Nanobody variants against the cell fate regulator YmcA

The target was YmcA from Alicyclobacillus: MDRNELWAEAEELADLLLKCPEIEAYLEAEASLREDAAAQAKMARLRELQEEIGTFQARQVPEAYYAHLIQEAESLLDELEKIPIVQAFLEAQQAVNDLLQEVTDRLAAAVRQRMHPHPPVQGTHTDHPPPSI

The starting nanobody, numbered sequentially along its chain: QVQLQESGGGSVQPGGSLTLSCAASGYTFSKYGVGWFRQAPGKENEGVAAILSLNGGTTYADSVKGRFTISRDNAKDTVYLRMNSLKPEDTAIYYCASYLGLNGDDAEPLYWGQGTQVTVSS

Predicted structure:
Amino acid sequence: MDRNELWAEAEELADLLLKCPEIEAYLEAEASLREDAAAQAKMARLRELQEEIGTFQARQVPEAYYAHLIQEAESLLDELEKIPIVQAFLEAQQAVNDLLQEVTDRLAAAVRQRMHPHPPVQGTHTDHPPPSI
Amino acid sequence: QVQLQESGGGSVQPGGSLTLSCAASGYTFSKYGVGWFRQAPGKENEGVAAILSLNGGTTYADSVKGRFTISRDNAKDTVYLRMNSLKPEDTAIYYCASYLGLNGDDAEPLYWGQGTQVTVSS
Repeated sequence: MDRNELWAEAEELADLLLKCPEIEAYLEAEASLREDAAAQAKMARLRELQEEIGTFQARQVPEAYYAHLIQEAESLLDELEKIPIVQAFLEAQQAVNDLLQEVTDRLAAAVRQRMHPHPPVQGTHTDHPPPSI
Repeated sequence: QVQLQESGGGSVQPGGSLTLSCAASGYTFSKYGVGWFRQAPGKENEGVAAILSLNGGTTYADSVKGRFTISRDNAKDTVYLRMNSLKPEDTAIYYCASYLGLNGDDAEPLYWGQGTQVTVSS
């Protein structure tokens, strides 16, 4: 088997995936989110807070000293979660992740099935005794 | 006071199953992402699975894909890790941790549980 042929088929699969509605929805939602200045400002502030909180935690500062930063981050997350384009982006991101996971699972199952022309016998895995007892 | 408490650990034979639970209190659980992490003896802490609060989005480490399933019950403030087809390599202390972020990959965990031991041996 020429591995160049295998890689060519993988590239063709990727091209097909890019035509899936899940990928199109993700790209559209990502572009819309990037153009939403109010959402982008909130996301930028959230990232600043996460970095600042992380610094305090790494220095083992008692939480009471930066609790107000945690509260601000919680408030920003609540605000962001209510913005329709943020909701659409997160849903589209999950749909893409689910699609890619399903593709991976189906490829693995198909290879295993072809390596074992009959399905594995369910009662033969290692968690019960052999029949010869 | 914020608390995360793991339970459901134990000993099991290879190929067996366990379900871990992570119960949360003292904060608005539904706004936090939750991740499961594990540390085997002599190894670094590694992420196992994570679930987002908003849409239930999940991610898994490659080593556990297809064997482990993370799920969330916001009414009970609890996250579960169902572990099937366990291997000796899964032996570790398992920790749940929560974080603030839109994406679990972007945020360092904020609160950690105490850990629960999982041992897979014949």

All structures and binding outcomes here were computed, not measured.

1. Tyr32→Lys in CDR1, with Gly101→Ile, Leu110→Gln and Tyr111→Asp in CDR3, lowered predicted affinity relative to the starting design, the first reference. The variant could not be placed reliably. Originally the two tyrosines hydrogen-bonded to target Glu74 and Glu63, and Leu110 lay against target Gln57 and Ile70. An aspartate facing Glu63 might be repelled, but no edit could be singled out.

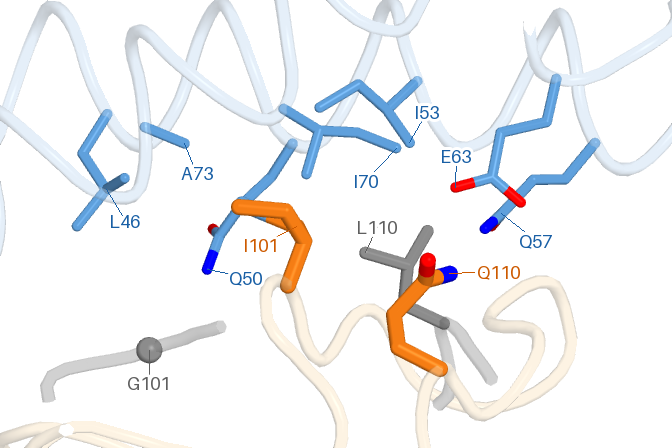
Leu110→Gln and Gly101→Ile with target Gln50, Gln57 and Ile70, showing old side chains in gray, new ones in orange and target residues in blue. The close-ups each come from a single predicted structure, whose polar contacts are dashed; the description keeps to bonds found in a majority of the models.

2. Lys31→Ser, Leu54→Glu (CDR2), Leu102→Val and Asp106→Glu were together predicted to be damaging, and the pose was again uncertain. Lys31 had formed a salt bridge with target Asp78, while Leu102 had rested on target Met43, Leu77 and Leu80. The edits removed that positive charge, shortened the hydrophobic side chain and put an acid where Leu54 had met target Glu81.

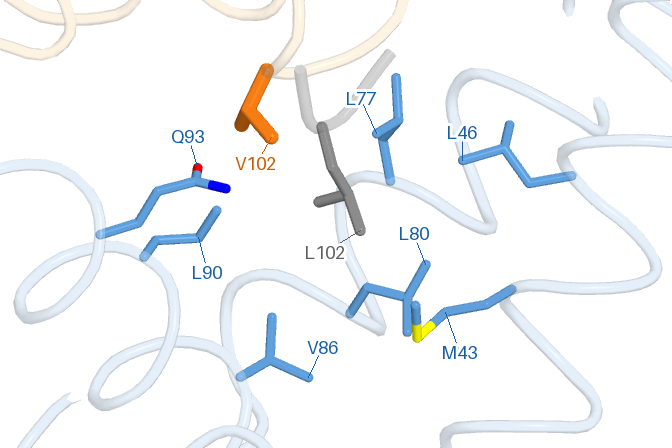
Leu102→Val overlaid on the reference pose, with target Met43, Leu77 and Leu80.

3. With Lys31→Leu, Tyr32→Asn, Leu100→Val and Pro109→Leu, predicted affinity fell, and no dependable complex emerged. Leu100 had packed against target Glu74 and Leu77, its backbone hydrogen-bonding to target Gln50. Valine may have reached less far, and both CDR1 partners for the target's acids were replaced too.

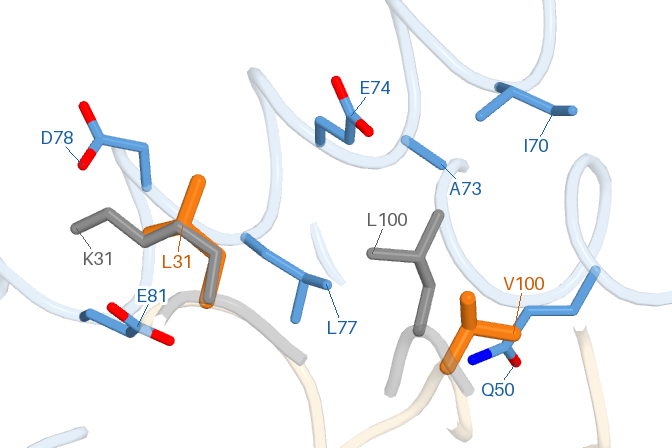
Lys31→Leu and Leu100→Val overlaid on the reference pose, with target Glu74, Leu77 and Asp78.

4. Lys31→Gly alone was predicted to be damaging. Glycine could supply neither the packing nor the salt bridge with target Asp78. The model was too uncertain to show new contacts, but the starting pose probably depended on this lysine.

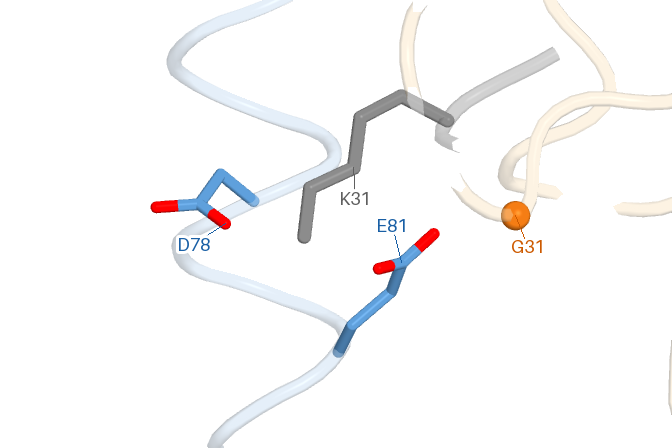
Lys31→Gly overlaid on the reference pose, with target Asp78 and Glu81.

5. Leu110→Asn with Tyr111→Glu gave lower predicted affinity and no trustworthy pose. Asparagine was plausibly a poor partner for the hydrophobic target Ile70, and glutamate introduced a like charge where tyrosine had bonded to target Glu63.

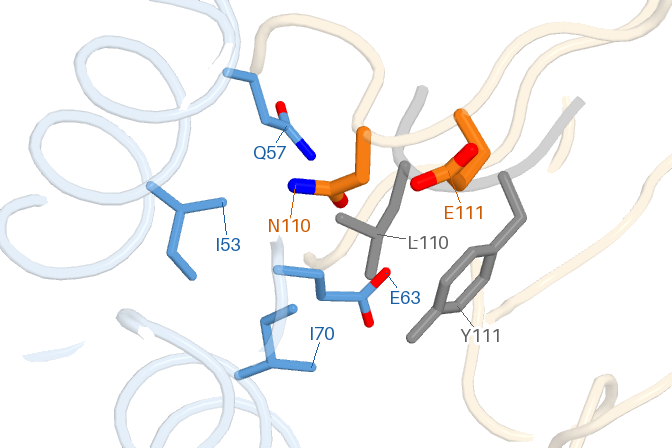
Leu110→Asn and Tyr111→Glu with target Gln57, Glu63 and Ile70.

6. Leu110→Met and Tyr111→Leu were also predicted to be damaging. Both side chains were hydrophobic, yet the placement remained doubtful, so polarity alone seemed unlikely to explain the losses here. Every substitution of Tyr111 so far had removed its ring and the hydroxyl available to target Glu63.

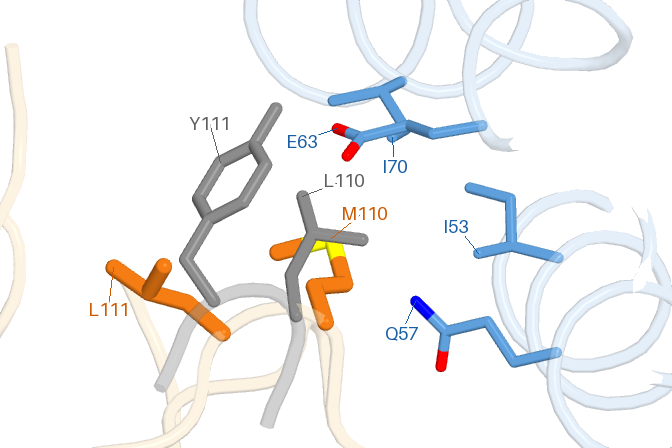
Leu110→Met and Tyr111→Leu with target Ile53, Glu63 and Ile70.

7. Leu54→Gly raised predicted affinity and became the reference. Leucine had packed against target Glu81 and Leu90, whereas glycine only grazed Glu81. The nanobody shifted, and its Ser53 gained a hydrogen bond to that glutamate. Removing bulk may have let CDR2 settle more favorably.

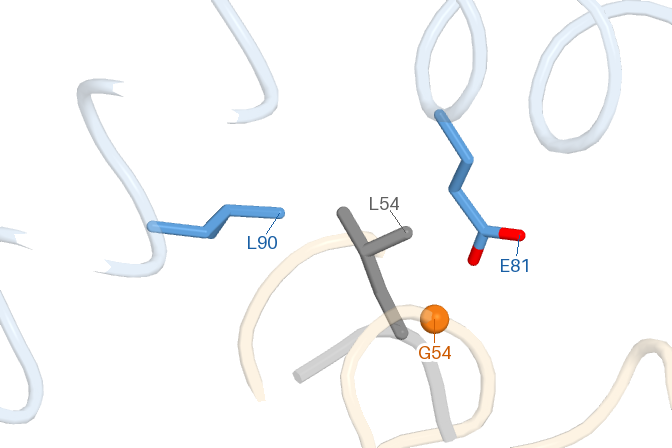
Leu54→Gly with target Glu81 and Leu90.

8. Gly57→Tyr in CDR2 and Asp105→Arg in CDR3 were predicted to be advantageous, and both were carried forward. Glycine had only brushed target Gln94, but tyrosine spread across target Leu90, Glu91 and Gln94. Position 105 made no lasting contact before or after, making the ring the likelier, though unproven, contributor. The pose shifted, and binder Lys31 lost its salt bridge to target Asp78, so that particular pairing appeared dispensable here.

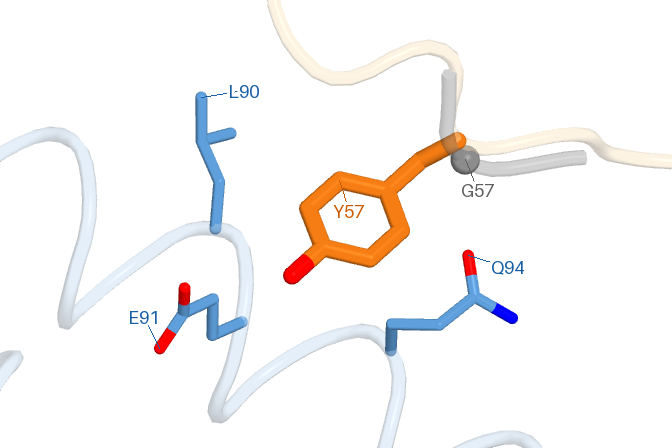
Gly57→Tyr with target Leu90, Glu91 and Gln94.

9. After Tyr57→Arg and Leu100→Tyr, predicted affinity was far lower, with no reliable pose. The new ring at 57 was gone, and a larger residue replaced the leucine that had nestled against target Ala73, Glu74 and Leu77. Either could have disrupted the fit.

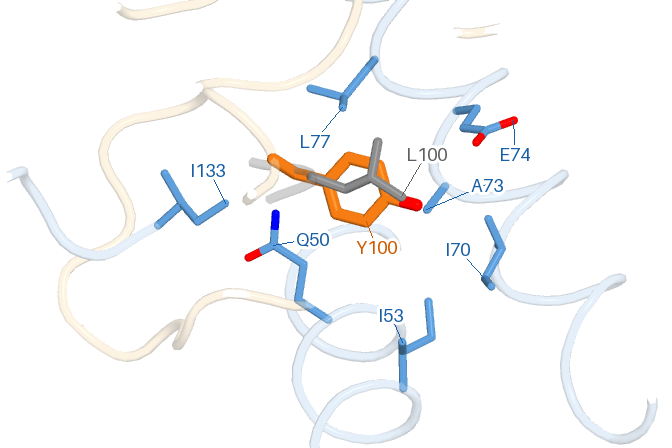
Leu100→Tyr with target Gln50, Ala73, Glu74 and Leu77.

10. Leu52→Thr, Gly101→Ala, Leu102→Ile and Glu108→Arg brought much higher predicted affinity, making this the reference. Leu102 had by then packed only on target Leu77, while isoleucine also engaged target Leu80, Val86 and Leu90. Its branched shape seemed to suit this hydrophobic patch. Arg108 lay against target Gly54, where glutamate had made no steady contact. Ala101 touched the target only lightly, and Thr52 gave up leucine's faint contacts. The gain could be assigned only to the four together.

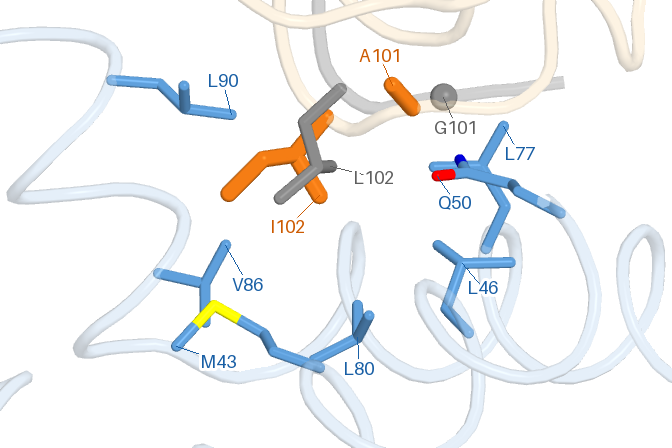
Leu102→Ile and Gly101→Ala with target Leu77, Leu80, Val86 and Leu90.

11. Tyr57→Phe, Leu100→Pro, Arg105→Leu and Pro109→Lys were predicted to be severely damaging. No convincing complex was obtained. Proline lacks an amide hydrogen and constrains the backbone, so it may have disturbed both the bond from position 100 to target Gln50 and the packing nearby. The cost of losing the Tyr57 hydroxyl could not be separated out.

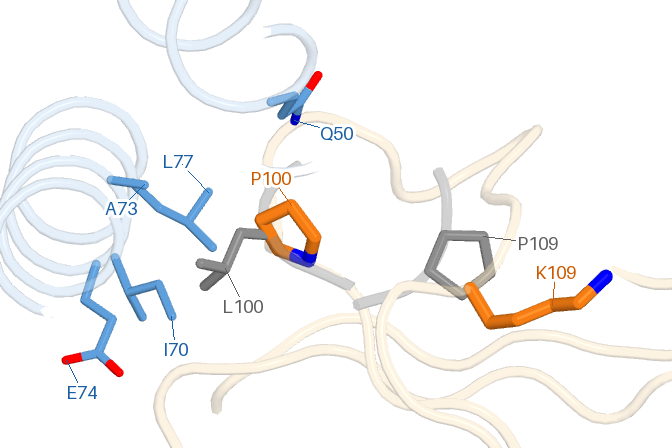
Leu100→Pro and Pro109→Lys overlaid on the reference pose, with target Gln50, Glu74 and Leu77.

12. Predicted affinity dropped with Tyr57→Val alone. Valine still met target Leu90 and Gln94 but no longer packed on target Glu91. The pose shifted, and a new backbone hydrogen bond from binder Gly54 to target Glu81 evidently did not compensate. This suggested that tyrosine's broad coverage of the helix mattered.

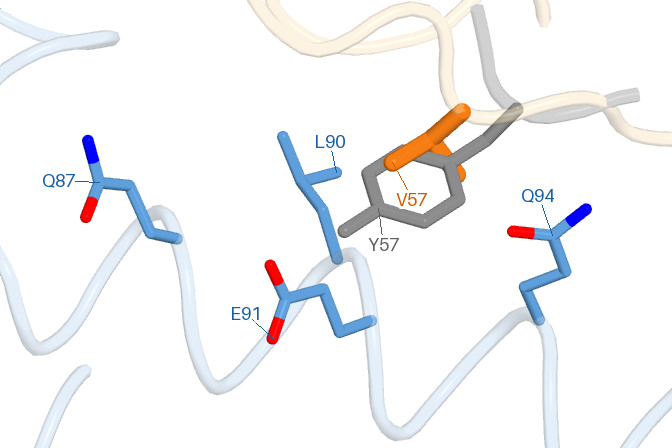
Tyr57→Val with target Leu90, Glu91 and Gln94.

13. Ile102→Tyr with Tyr111→Glu lowered predicted affinity sharply. Tyr102 reached target Met43 and kept Leu80 but lost Leu77, Val86 and Leu90, and binder Leu100 also came off target Leu77. Glu111 hydrogen-bonded to target Gln57 in place of tyrosine's contact with Glu63. Binder Thr58 and Arg108 gained contacts with target Gln94 and Gln50, respectively, but these probably counted for less than the lost hydrophobic packing.

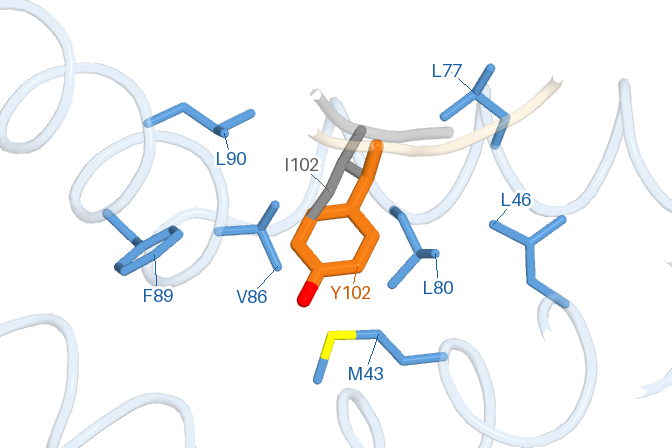
Ile102→Tyr with target Met43, Leu77, Leu80, Val86 and Leu90.

14. The pair Leu100→Asn and Ala101→Thr was predicted to be highly damaging. The nanobody adopted a different pose, with Thr101 hydrogen-bonded to target Gln93. Asn100 still touched target Leu77 but lacked leucine's packing on Ala73 and Glu74 and its backbone bond to Gln50. The new polar contacts apparently could not replace that anchor.

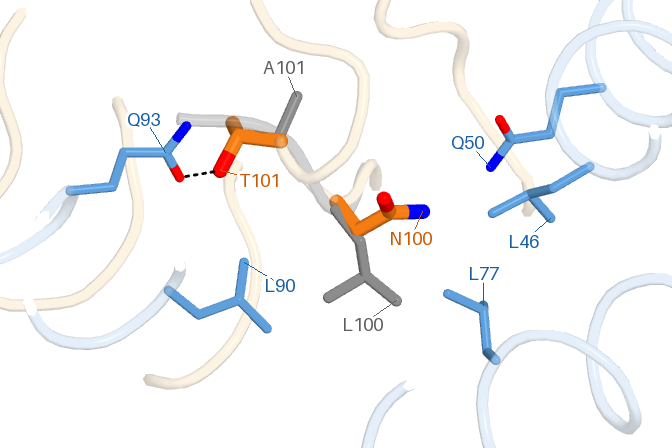
Leu100→Asn and Ala101→Thr, with the old binder overlaid on the new pose, beside target Gln50, Leu77 and Gln93.

15. Tyr99→Phe and Leu110→Phe gave higher predicted affinity and supplied the next reference. Leu110 had packed on target Ile53, with a backbone bond to Gln57. Phenylalanine gave up that bond but covered both Ile53 and Gln50. Phe99 just reached target Gln50, where tyrosine had made no steady contact. Binder Tyr111 stopped packing on target Glu63, while binder Asp106 gained a salt bridge to target Arg47 and a backbone bond to Gln50. The two edits may have reseated CDR3 along this helix.

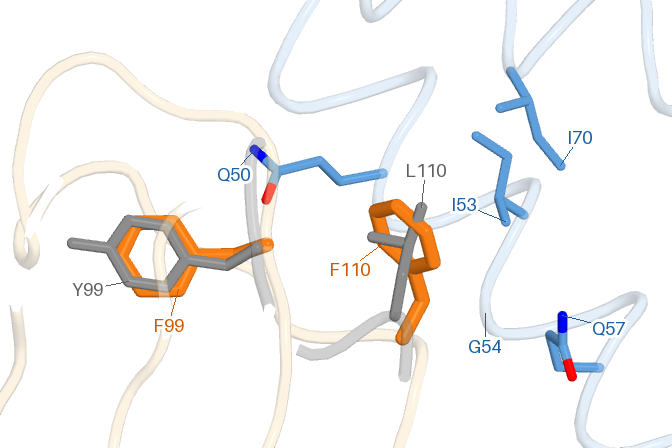
Leu110→Phe and Tyr99→Phe with target Gln50, Ile53 and Gln57.

16. Leu100→Phe and Tyr111→Arg left predicted affinity much lower. Phe100 added target Leu46 and Ile70 to its neighbors but lost Leu77 and the backbone bond to Gln50. Arg111 traded packing on target Gln57 for a salt bridge to Glu63. The pose shifted, and although binder Phe110 gained contacts, the salt bridges from binder Lys31 to target Glu74 and binder Asp106 to target Arg47 broke. Attractive local contacts seemed to have come at the expense of the overall fit.

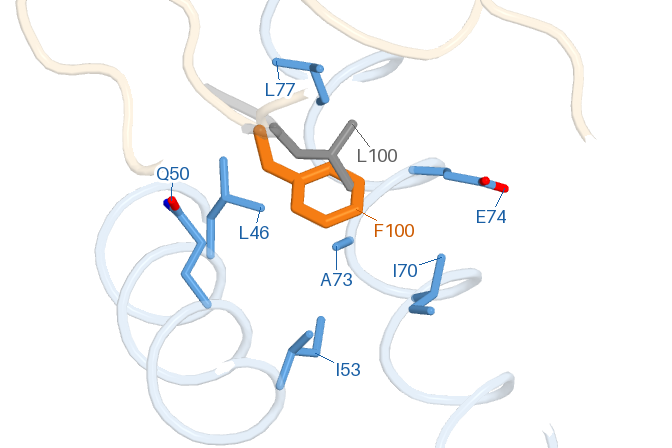
Leu100→Phe with target Leu46, Gln50, Ile70 and Leu77.

17. Tyr32→Asn together with Ser53→Asn was predicted to be strongly damaging. Neither asparagine held a steady contact. Ser53 had only skimmed the target, but Tyr32 had packed and hydrogen-bonded against target Glu74, and binder Lys31 now lost its salt bridge to that residue too. Releasing Glu74 was the likelier cause, despite new packing of binder Arg108 on target Arg47.

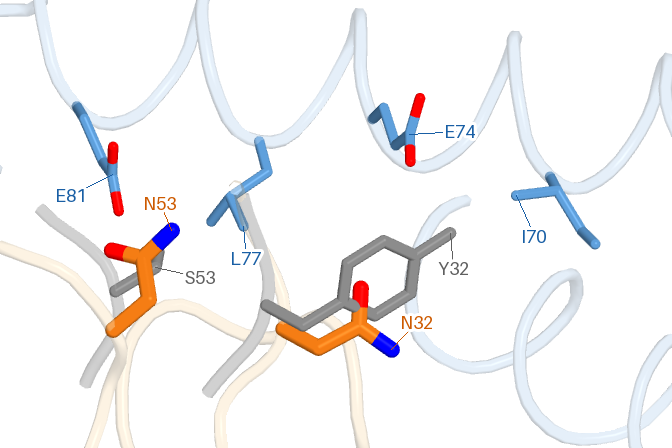
Tyr32→Asn and Ser53→Asn with target Glu74, Leu77 and Glu81.

The best design was variant 15, which combined the edits from variants 7, 8, 10 and 15. It had a confidently modelled interface and far higher predicted affinity than the start.

Its sequence was: QVQLQESGGGSVQPGGSLTLSCAASGYTFSKYGVGWFRQAPGKENEGVAAITSGNGYTTYADSVKGRFTISRDNAKDTVYLRMNSLKPEDTAIYYCASFLAINGRDARPFYWGQGTQVTVSS

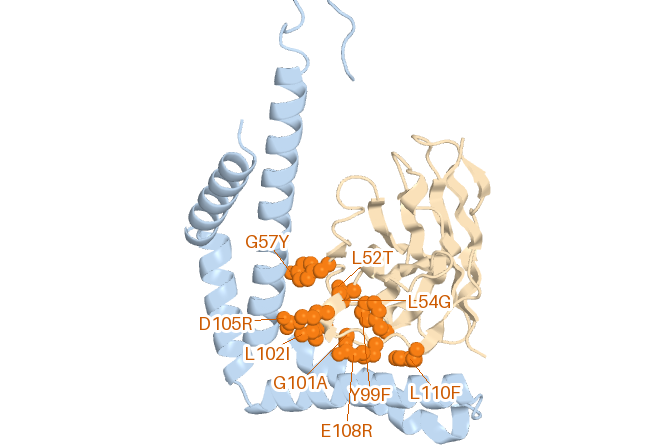
The final complex, with the target pale blue, the nanobody pale orange and side chains differing from the start as orange spheres.

The predictions favored aliphatic side chains at two central CDR3 positions: Leu100 against target Ala73, Glu74 and Leu77, with its backbone bonded to Gln50, and Ile102 against target Met43, Leu80, Val86 and Leu90. Aromatic residues suited the flanking helix surfaces, with Tyr57 over target Leu90, Glu91 and Gln94, Phe110 on target Gln50 and Ile53, and Tyr111 on target Gln57. Glycine was preferred to leucine at binder position 54.

The favored polar contacts were binder Lys31 and Tyr32 with target Glu74, binder Asn103 with target Gln93, and binder Asp106 with target Arg47. Binder Arg108 paired with target Glu51, despite lying near the like-charged Arg47.

The predictions argued against removing the side chain at binder position 31 or shrinking Tyr57 to valine. Variants that replaced Tyr32, Leu100 or Tyr111, or put tyrosine at 102, also fared worse, though always alongside other edits. New hydrogen bonds or salt bridges were not favored when they came with the loss of the central packing.